# Fitting a nanobody to a nucleotidyltransferase domain

The surface this nanobody covers combines a largely nonpolar helix face, a neighbouring strand, an aspartate-rich loop and residues near the chain's start. It belongs to the target, a nucleotidyltransferase domain-containing protein from Eisenbergiella tayi. Every structure and binding effect described here is a computational prediction, not a measurement.

Target: MQELLLTDEIVDRIKVEAIDLVKDIMGVNLVQVILYGSCARGDFTDDSDIDIALLINCDRMEAKKYEDGLASAATELAMKYFAIVNFVSPL

Starting nanobody: EVQLVESGGGLVQAGESLRLSCAASGSDSEPEFSGWYRQPPGKQREGVAAIASDGSIKYAESVKGRFAISKANAKNTVYLQMNSLRPEDTAVYYCKVLLNGRSYWGQGTQVTVSS

Structure prediction before any mutation:
Amino acid sequence: MQELLLTDEIVDRIKVEAIDLVKDIMGVNLVQVILYGSCARGDFTDDSDIDIALLINCDRMEAKKYEDGLASAATELAMKYFAIVNFVSPL
Amino acid sequence: EVQLVESGGGLVQAGESLRLSCAASGSDSEPEFSGWYRQPPGKQREGVAAIASDGSIKYAESVKGRFAISKANAKNTVYLQMNSLRPEDTAVYYCKVLLNGRSYWGQGTQVTVSS
Repeated sequence: MQELLLTDEIVDRIKVEAIDLVKDIMGVNLVQVILYGSCARGDFTDDSDIDIALLINCDRMEAKKYEDGLASAATELAMKYFAIVNFVSPL
Repeated sequence: EVQLVESGGGLVQAGESLRLSCAASGSDSEPEFSGWYRQPPGKQREGVAAIASDGSIKYAESVKGRFAISKANAKNTVYLQMNSLRPEDTAVYYCKVLLNGRSYWGQGTQVTVSS
């Protein structure tokens, strides 16, 4: 069992868990969670990061209040899956 | 500019020990995540050990009890102590860090364990 490999199944699990973590952090200000980049295209490699865009309904000043929580979520996922998750808010 | 330099690899006999180092330069900040990965010959790269800034540690099952990850924050260096090495531990070992929201890979260091 090579449970620390990046696979399509693991990417899907990470997305699901990231949604739960970010919902707890941002509540009603979270509109949508979008996987993008190589993981969305299906051409990721074993050294790829996981890029997740957060569509939010608050301004940049309010969004800054979530930065520490999002960093903690990314670290939690990295420790669990050995995969780096990048959260980006394209305002 | 951030650079990671891995060292400590080599050729050893089964049962021996090696200590890998990954020194980060170009930043004074502590990484949020520091991890060791390995790529065995002809196989996919796999996670080995990780340490977070809060001191949390995780190991792959295959190395628990034999490998120990640690860090020296004053030196911006993460270590992997590898004891009781086996031929199946033969791989190129890489470090990866998450630092100020960006990830960085080292160049890799070869570890070869002969029977």

Numbering runs sequentially along each chain, without antibody conventions. All substitutions are in the nanobody, and each mutant is made from and compared with the working design, the best so far.

## Isoleucine 57 to leucine, lysine 58 to tyrosine

Problem: In CDR2, Ile57 grazes target Met79, while Lys58 packs against target Met79 and Phe82 and hydrogen-bonds to the Lys80 backbone. Is this mutant a predicted improvement?

Solution: No, it is a large step backward, with no reliable pose. A rigid ring may be unable to copy lysine's reach toward the backbone.

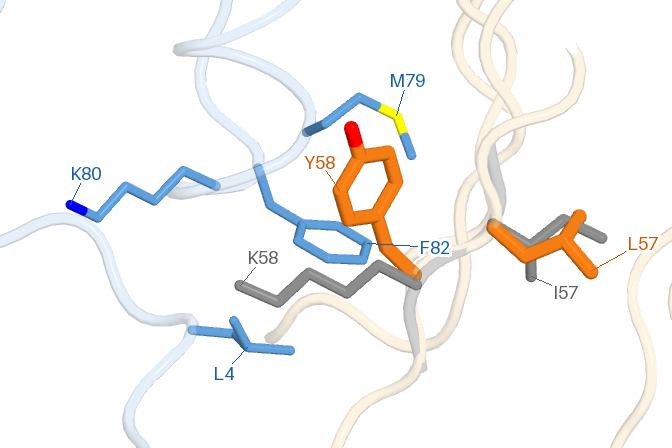
Lysine 58 to tyrosine and isoleucine 57 to leucine are overlaid on the earlier pose near target Met79, Lys80 and Phe82, with old side chains gray, new ones orange and target residues blue. Dashes in these pictures mark polar contacts in a single prediction; the text follows the consensus of the predictions, so the two can differ.

## Phenylalanine 33 to tyrosine, alanine 50 to phenylalanine, isoleucine 51 to leucine

Problem: Phe33 in CDR1 rests on target Ala78, Met79 and Ile84. In CDR2, Ala50 meets target Met79 and Phe82, and Ile51 brushes Met79. Does the modelled mutant attach better?

Solution: No, it attaches far less well and finds no convincing placement. A ring replacing alanine's methyl could overcrowd this patch.

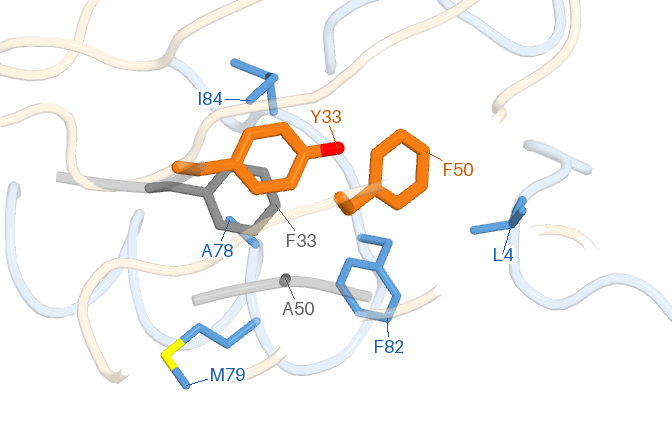
Phenylalanine 33 to tyrosine and alanine 50 to phenylalanine appear beside target Ala78, Met79, Phe82 and Ile84.

## Glutamate 32 to leucine, phenylalanine 33 to leucine, serine 56 to proline, serine 103 to lysine

Problem: Glu32 and Ser56 skim target Thr75 and Met79, respectively. Phe33 covers the nonpolar patch, and Ser103 in CDR3 hydrogen-bonds to target Asp49 and touches Ile84. Is predicted affinity gained or lost?

Solution: Much is lost, and the pose is uncertain. Lysine complements aspartate's charge but may be too long here, while leucine 33 offers less packing surface.

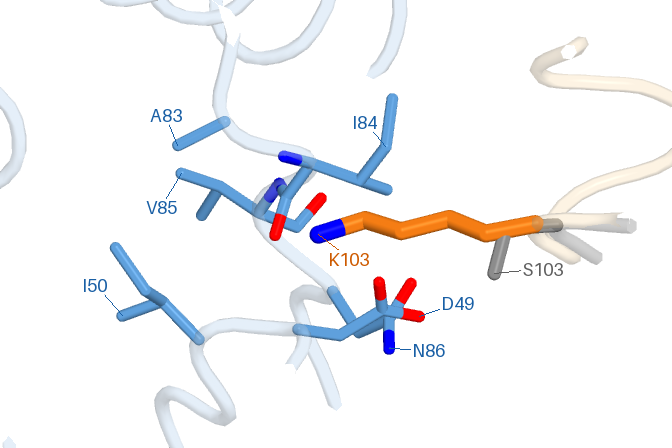
Serine 103 to lysine is overlaid on the earlier pose near target Asp49 and Ile84.

## Alanine 52 to phenylalanine, isoleucine 57 to valine, lysine 96 to glycine, serine 103 to glycine

Problem: Ala52 packs on target Met79, which Ile57 grazes. In CDR3, Lys96 salt-bridges target Asp49, Ser103 hydrogen-bonds to it, and both touch target Ile84. Is this a computed improvement?

Solution: No, it is a major setback without a dependable pose. The glycines remove both side chains that hold target Asp49, a plausible cause.

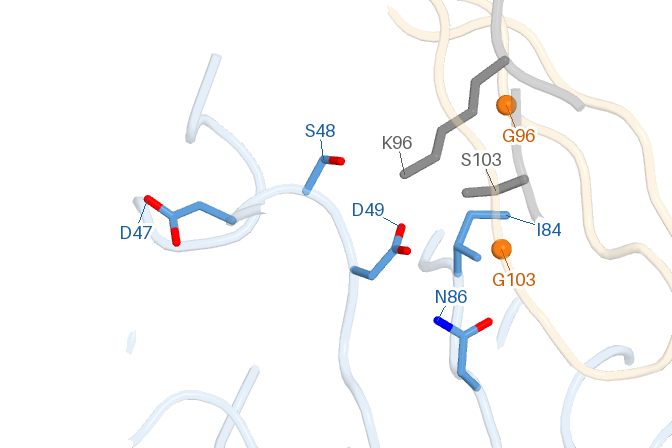
Lysine 96 to glycine and serine 103 to glycine are shown with target Asp49 and Ile84.

## Lysine 58 to arginine, glycine 101 to serine

Problem: Lys58 bonds to the target's Lys80 backbone, and Gly101 in CDR3 lies at the edge of target Asn86. Is this mutant expected to attach better?

Solution: Yes, it attaches better in the prediction and becomes the working design. Arg58 keeps lysine's contacts, adding a hydrogen bond to the target's Met79 backbone and a salt bridge with target Glu3. Ser101 remains peripheral, so arginine's extra hydrogen-bond donors are the likelier explanation.

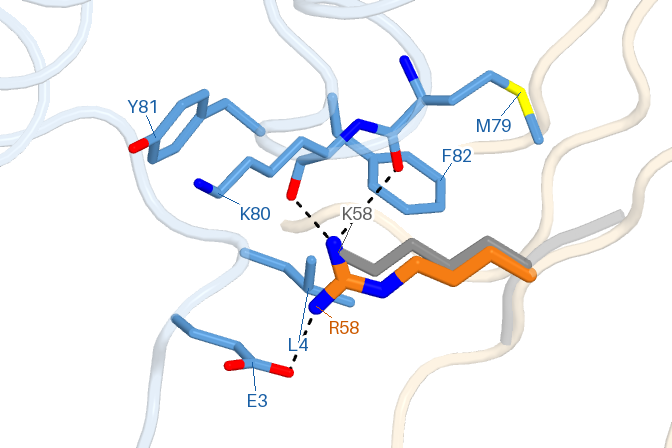
Lysine 58 to arginine is shown with target Glu3, Met79, Lys80 and Phe82.

## Serine 101 to tyrosine, serine 103 to aspartate

Problem: Ser101 just reaches target Asn86, while Ser103 bonds to target Asp49. Does computed affinity rise or fall?

Solution: It falls steeply, and no clear pose emerges. Asp103 probably repels target Asp49, though tyrosine's bulk could contribute.

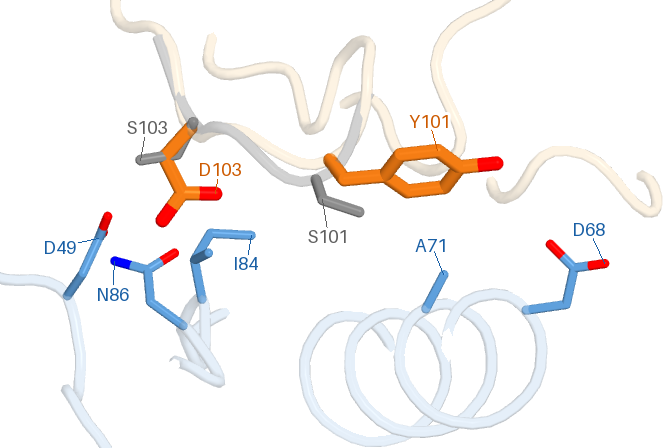
Serine 101 to tyrosine and serine 103 to aspartate are overlaid on the earlier pose near target Asp49, Ala71 and Asn86.

## Glutamate 32 to asparagine, phenylalanine 33 to tyrosine, arginine 58 to tyrosine, serine 103 to asparagine

Problem: Glu32 skims target Thr75 and Phe33 covers the nonpolar patch. Arg58 binds the target's Glu3 and backbone, and Ser103 binds target Asp49. Is an improvement predicted?

Solution: No, this is far worse, with the placement unresolved. Tyrosine cannot reproduce arginine's charge or multiple hydrogen bonds, but four simultaneous substitutions obscure the cause.

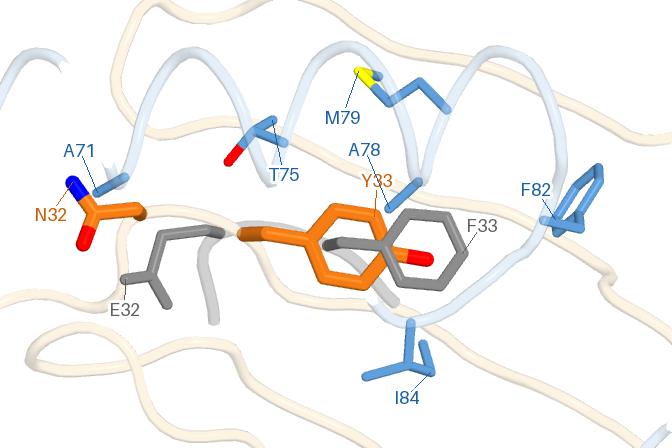
Glutamate 32 to asparagine and phenylalanine 33 to tyrosine appear near target Thr75, Ala78, Met79 and Ile84.

## Serine 34 to threonine, isoleucine 57 to threonine, serine 101 to leucine

Problem: Ser34 in CDR1 has no lasting target contact. Ile57 and Ser101 graze target Met79 and Asn86, respectively. Does the modelled mutant attach better?

Solution: Yes, it does, and all three substitutions carry forward. Leu101 packs on target Leu70 and Ala71, while neither threonine gains a contact. The nanobody's Glu32 and Leu98 now reach target Ala71 and Ala74, respectively, although its Gln44 loses a hydrogen bond to the target's Leu6 backbone. Burying more nonpolar helix surface probably explains the gain.

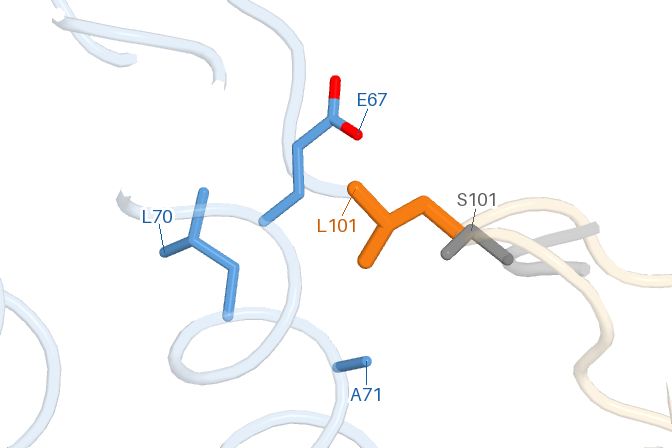
Serine 101 to leucine is shown against target Glu67, Leu70 and Ala71.

## Phenylalanine 33 to tyrosine, arginine 58 to tryptophan

Problem: Phe33 lies on target Ala78, Met79 and Ile84, and Arg58 bonds to the target's Met79 and Lys80 backbone. Is predicted affinity gained or lost?

Solution: It drops sharply, leaving no trustworthy pose. Tryptophan likely cannot replace arginine's backbone bonds, and tyrosine brings a hydroxyl to a greasy surface.

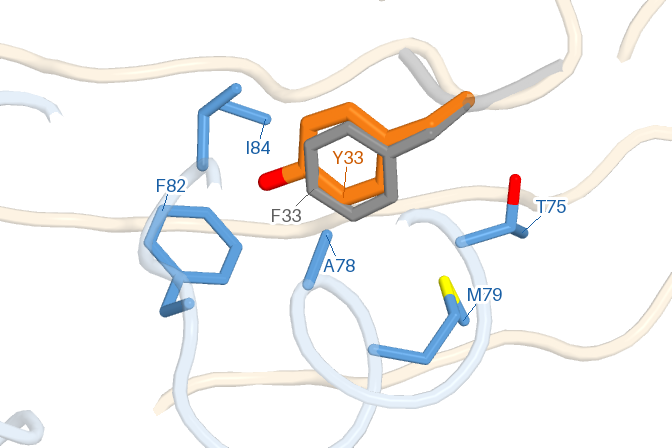
Phenylalanine 33 to tyrosine appears with target Ala78, Met79, Phe82 and Ile84.

## Glutamate 32 to asparagine, phenylalanine 33 to tryptophan, serine 53 to lysine, arginine 102 to glutamine

Problem: Glu32 packs on target Ala71, and Phe33 on target Ala78, Met79 and Ile84. Ser53 in CDR2 and Arg102 in CDR3 make no regular contact. Is this a computed improvement?

Solution: Yes, and it becomes the working design. Trp33 keeps phenylalanine's partners and adds target Thr75 and Phe82, though the nanobody's Ala50 loses target Met79. Asn32 and Gln102 make only glancing contacts, and Lys53 none that persist. The broader ring is the probable, though not isolated, cause.

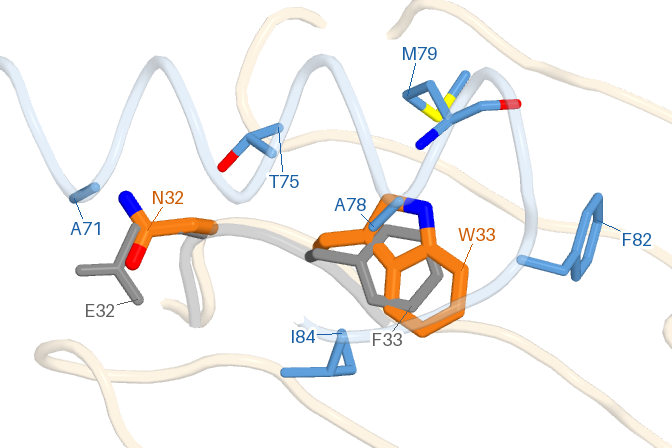
Phenylalanine 33 to tryptophan and glutamate 32 to asparagine are shown with target Ala71, Thr75, Met79 and Phe82.

## Leucine 101 to aspartate, serine 103 to isoleucine

Problem: Leu101 packs on target Glu67, Leu70 and Ala71, while Ser103 hydrogen-bonds to target Asp49. Is this mutant expected to attach better?

Solution: No, the prediction has it attaching much less well. Asp101 leaves the helix, and Ile103 touches target Asp49 and Ile84 without hydrogen bonding. Framework Gln44 and Arg45 release target Asp46, though Arg45 gains a salt bridge with target Asp47. Each substitution seems to bring the wrong polarity for its site.

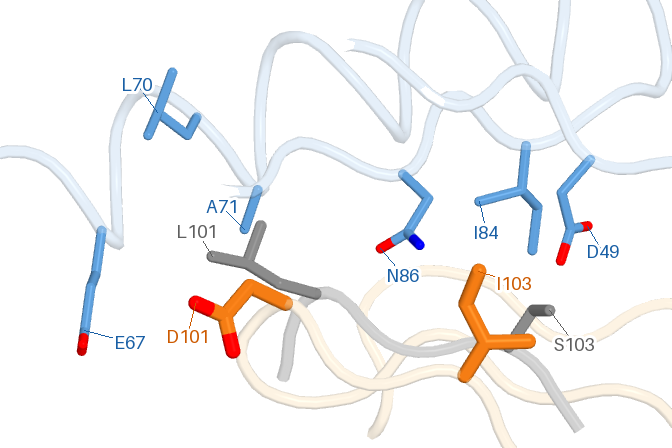
Leucine 101 to aspartate and serine 103 to isoleucine appear with target Asp49, Leu70, Ala71 and Ile84.

## Asparagine 32 to tyrosine, tryptophan 33 to isoleucine, alanine 52 to tryptophan, arginine 58 to tryptophan

Problem: Asn32 brushes target Ala71 and Thr75, and Trp33 spans the nonpolar patch. Ala52 meets target Met79, whose backbone Arg58 binds. Does computed affinity rise or fall?

Solution: It falls heavily, with no credible pose. Isoleucine probably underfills position 33, while the new tryptophans may crowd the target helix.

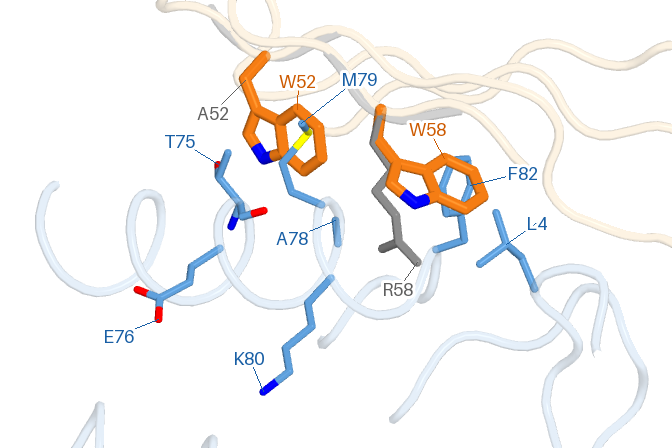
Alanine 52 to tryptophan and arginine 58 to tryptophan are overlaid on the earlier pose near target Met79, Lys80 and Phe82.

## Asparagine 32 to threonine, arginine 58 to glutamate, lysine 96 to glycine

Problem: Asn32 grazes the target helix, Arg58 bonds to the backbone at its end, and Lys96 pairs with target Asp49. Is an improvement predicted?

Solution: No, it is a long step backward and has no settled pose. Glutamate cannot donate hydrogen bonds to backbone carbonyls, and glycine forfeits the salt bridge; either could be responsible.

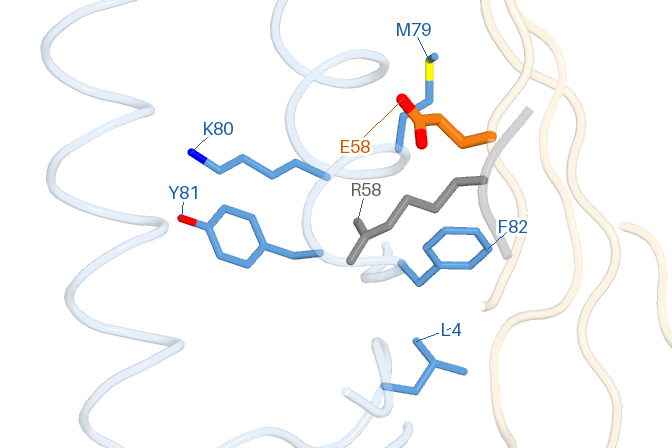
Arginine 58 to glutamate is shown beside target Met79, Lys80 and Phe82.

## Alanine 52 to tyrosine, arginine 58 to tyrosine

Problem: Ala52 sits against target Met79, while Arg58 binds the nearby backbone and packs on target Phe82. Does the modelled mutant attach better?

Solution: No, it attaches far less well, and its placement is unreliable. Rings at either position repeatedly accompany such losses, suggesting a poor fit, although neither is tested alone.

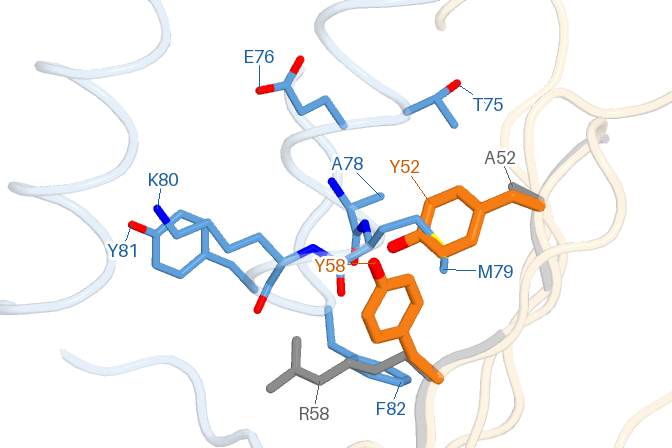
Alanine 52 to tyrosine and arginine 58 to tyrosine are overlaid on the earlier pose near target Met79, Lys80 and Phe82.

## Alanine 50 to leucine, isoleucine 51 to serine, lysine 96 to arginine, leucine 98 to phenylalanine

Problem: Ala50 touches target Phe82, and Ile51 skims target Met79. Lys96 pairs with target Asp49, and Leu98 in CDR3 packs on target Ala74 and Ile84. Is predicted affinity gained or lost?

Solution: A great deal is lost. Arg96 keeps the salt bridge, Ser51 loses contact, and Phe98 trades target Ile84 for Ala71. Leu50 spreads over target Ala78, Met79 and Phe82, while Trp33 loses the latter two and framework Tyr37 loses its bond to the target's Phe82 backbone. Leucine 50 may displace these neighbours.

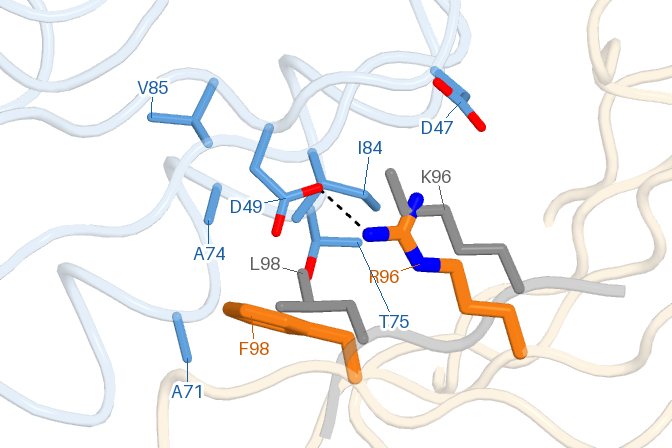
Leucine 98 to phenylalanine and lysine 96 to arginine appear with target Asp49, Ala71, Ala74 and Ile84.

## Tryptophan 33 to tyrosine, leucine 98 to tryptophan, leucine 101 to serine

Problem: Trp33 covers the nonpolar patch, Leu98 touches target Ala74 and Ile84, and Leu101 lies on the target helix. Is this a computed improvement?

Solution: No, it is a step backward. Tyr33 misses target Thr75 and Phe82, Ser101 leaves the helix, and Trp98 merely keeps leucine's partners. The nanobody's Ala50 regains target Met79, but its Gly47 loses a backbone bond to target Leu4. Reduced nonpolar coverage is the likely reason.

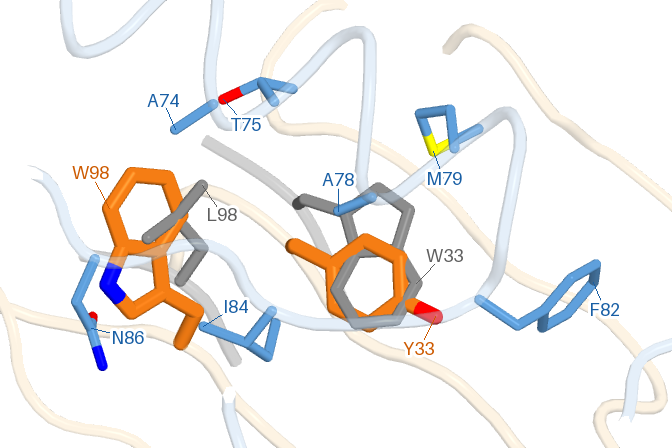
Tryptophan 33 to tyrosine and leucine 98 to tryptophan are shown with target Ala74, Thr75, Phe82 and Ile84.

## The resulting design and the target's preferences

The best design overall is the mutant that introduces Trp33. It carries Asn32, Trp33, Thr34, Lys53, Thr57, Arg58, Leu101 and Gln102. Its predicted binding is far better than the starting nanobody's, with moderate confidence in the interface.

Final nanobody: EVQLVESGGGLVQAGESLRLSCAASGSDSEPNWTGWYRQPPGKQREGVAAIAKDGSTRYAESVKGRFAISKANAKNTVYLQMNSLRPEDTAVYYCKVLLNLQSYWGQGTQVTVSS

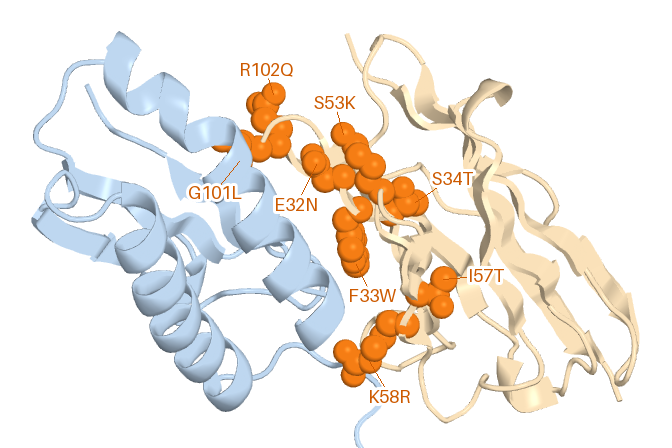
The final complex shows the target in pale blue, the nanobody in pale orange and the side chains that differ from the start as orange spheres.

Because substitutions come in groups, preferences at single positions are inferred. The predictions favor broad nonpolar coverage of the target's helix and strand: tryptophan at nanobody position 33 over target Thr75, Ala78, Met79, Phe82 and Ile84, with leucines at 98 and 101 extending toward target Ala74 and Leu70.

They also favor precise polar anchors: arginine at 58 for the target's Met79 and Lys80 backbone, and lysine at 96 with a small serine at 103 for target Asp49. The framework's Tyr37, Gln44, Arg45, Gly47 and Trp105 hold the target's loops and are never varied.

The predictions disfavor enlarging the alanines at 50 and 52, placing a ring or an acid at 58, shrinking 33, making 101 polar, and removing or replacing the side chains that grip target Asp49.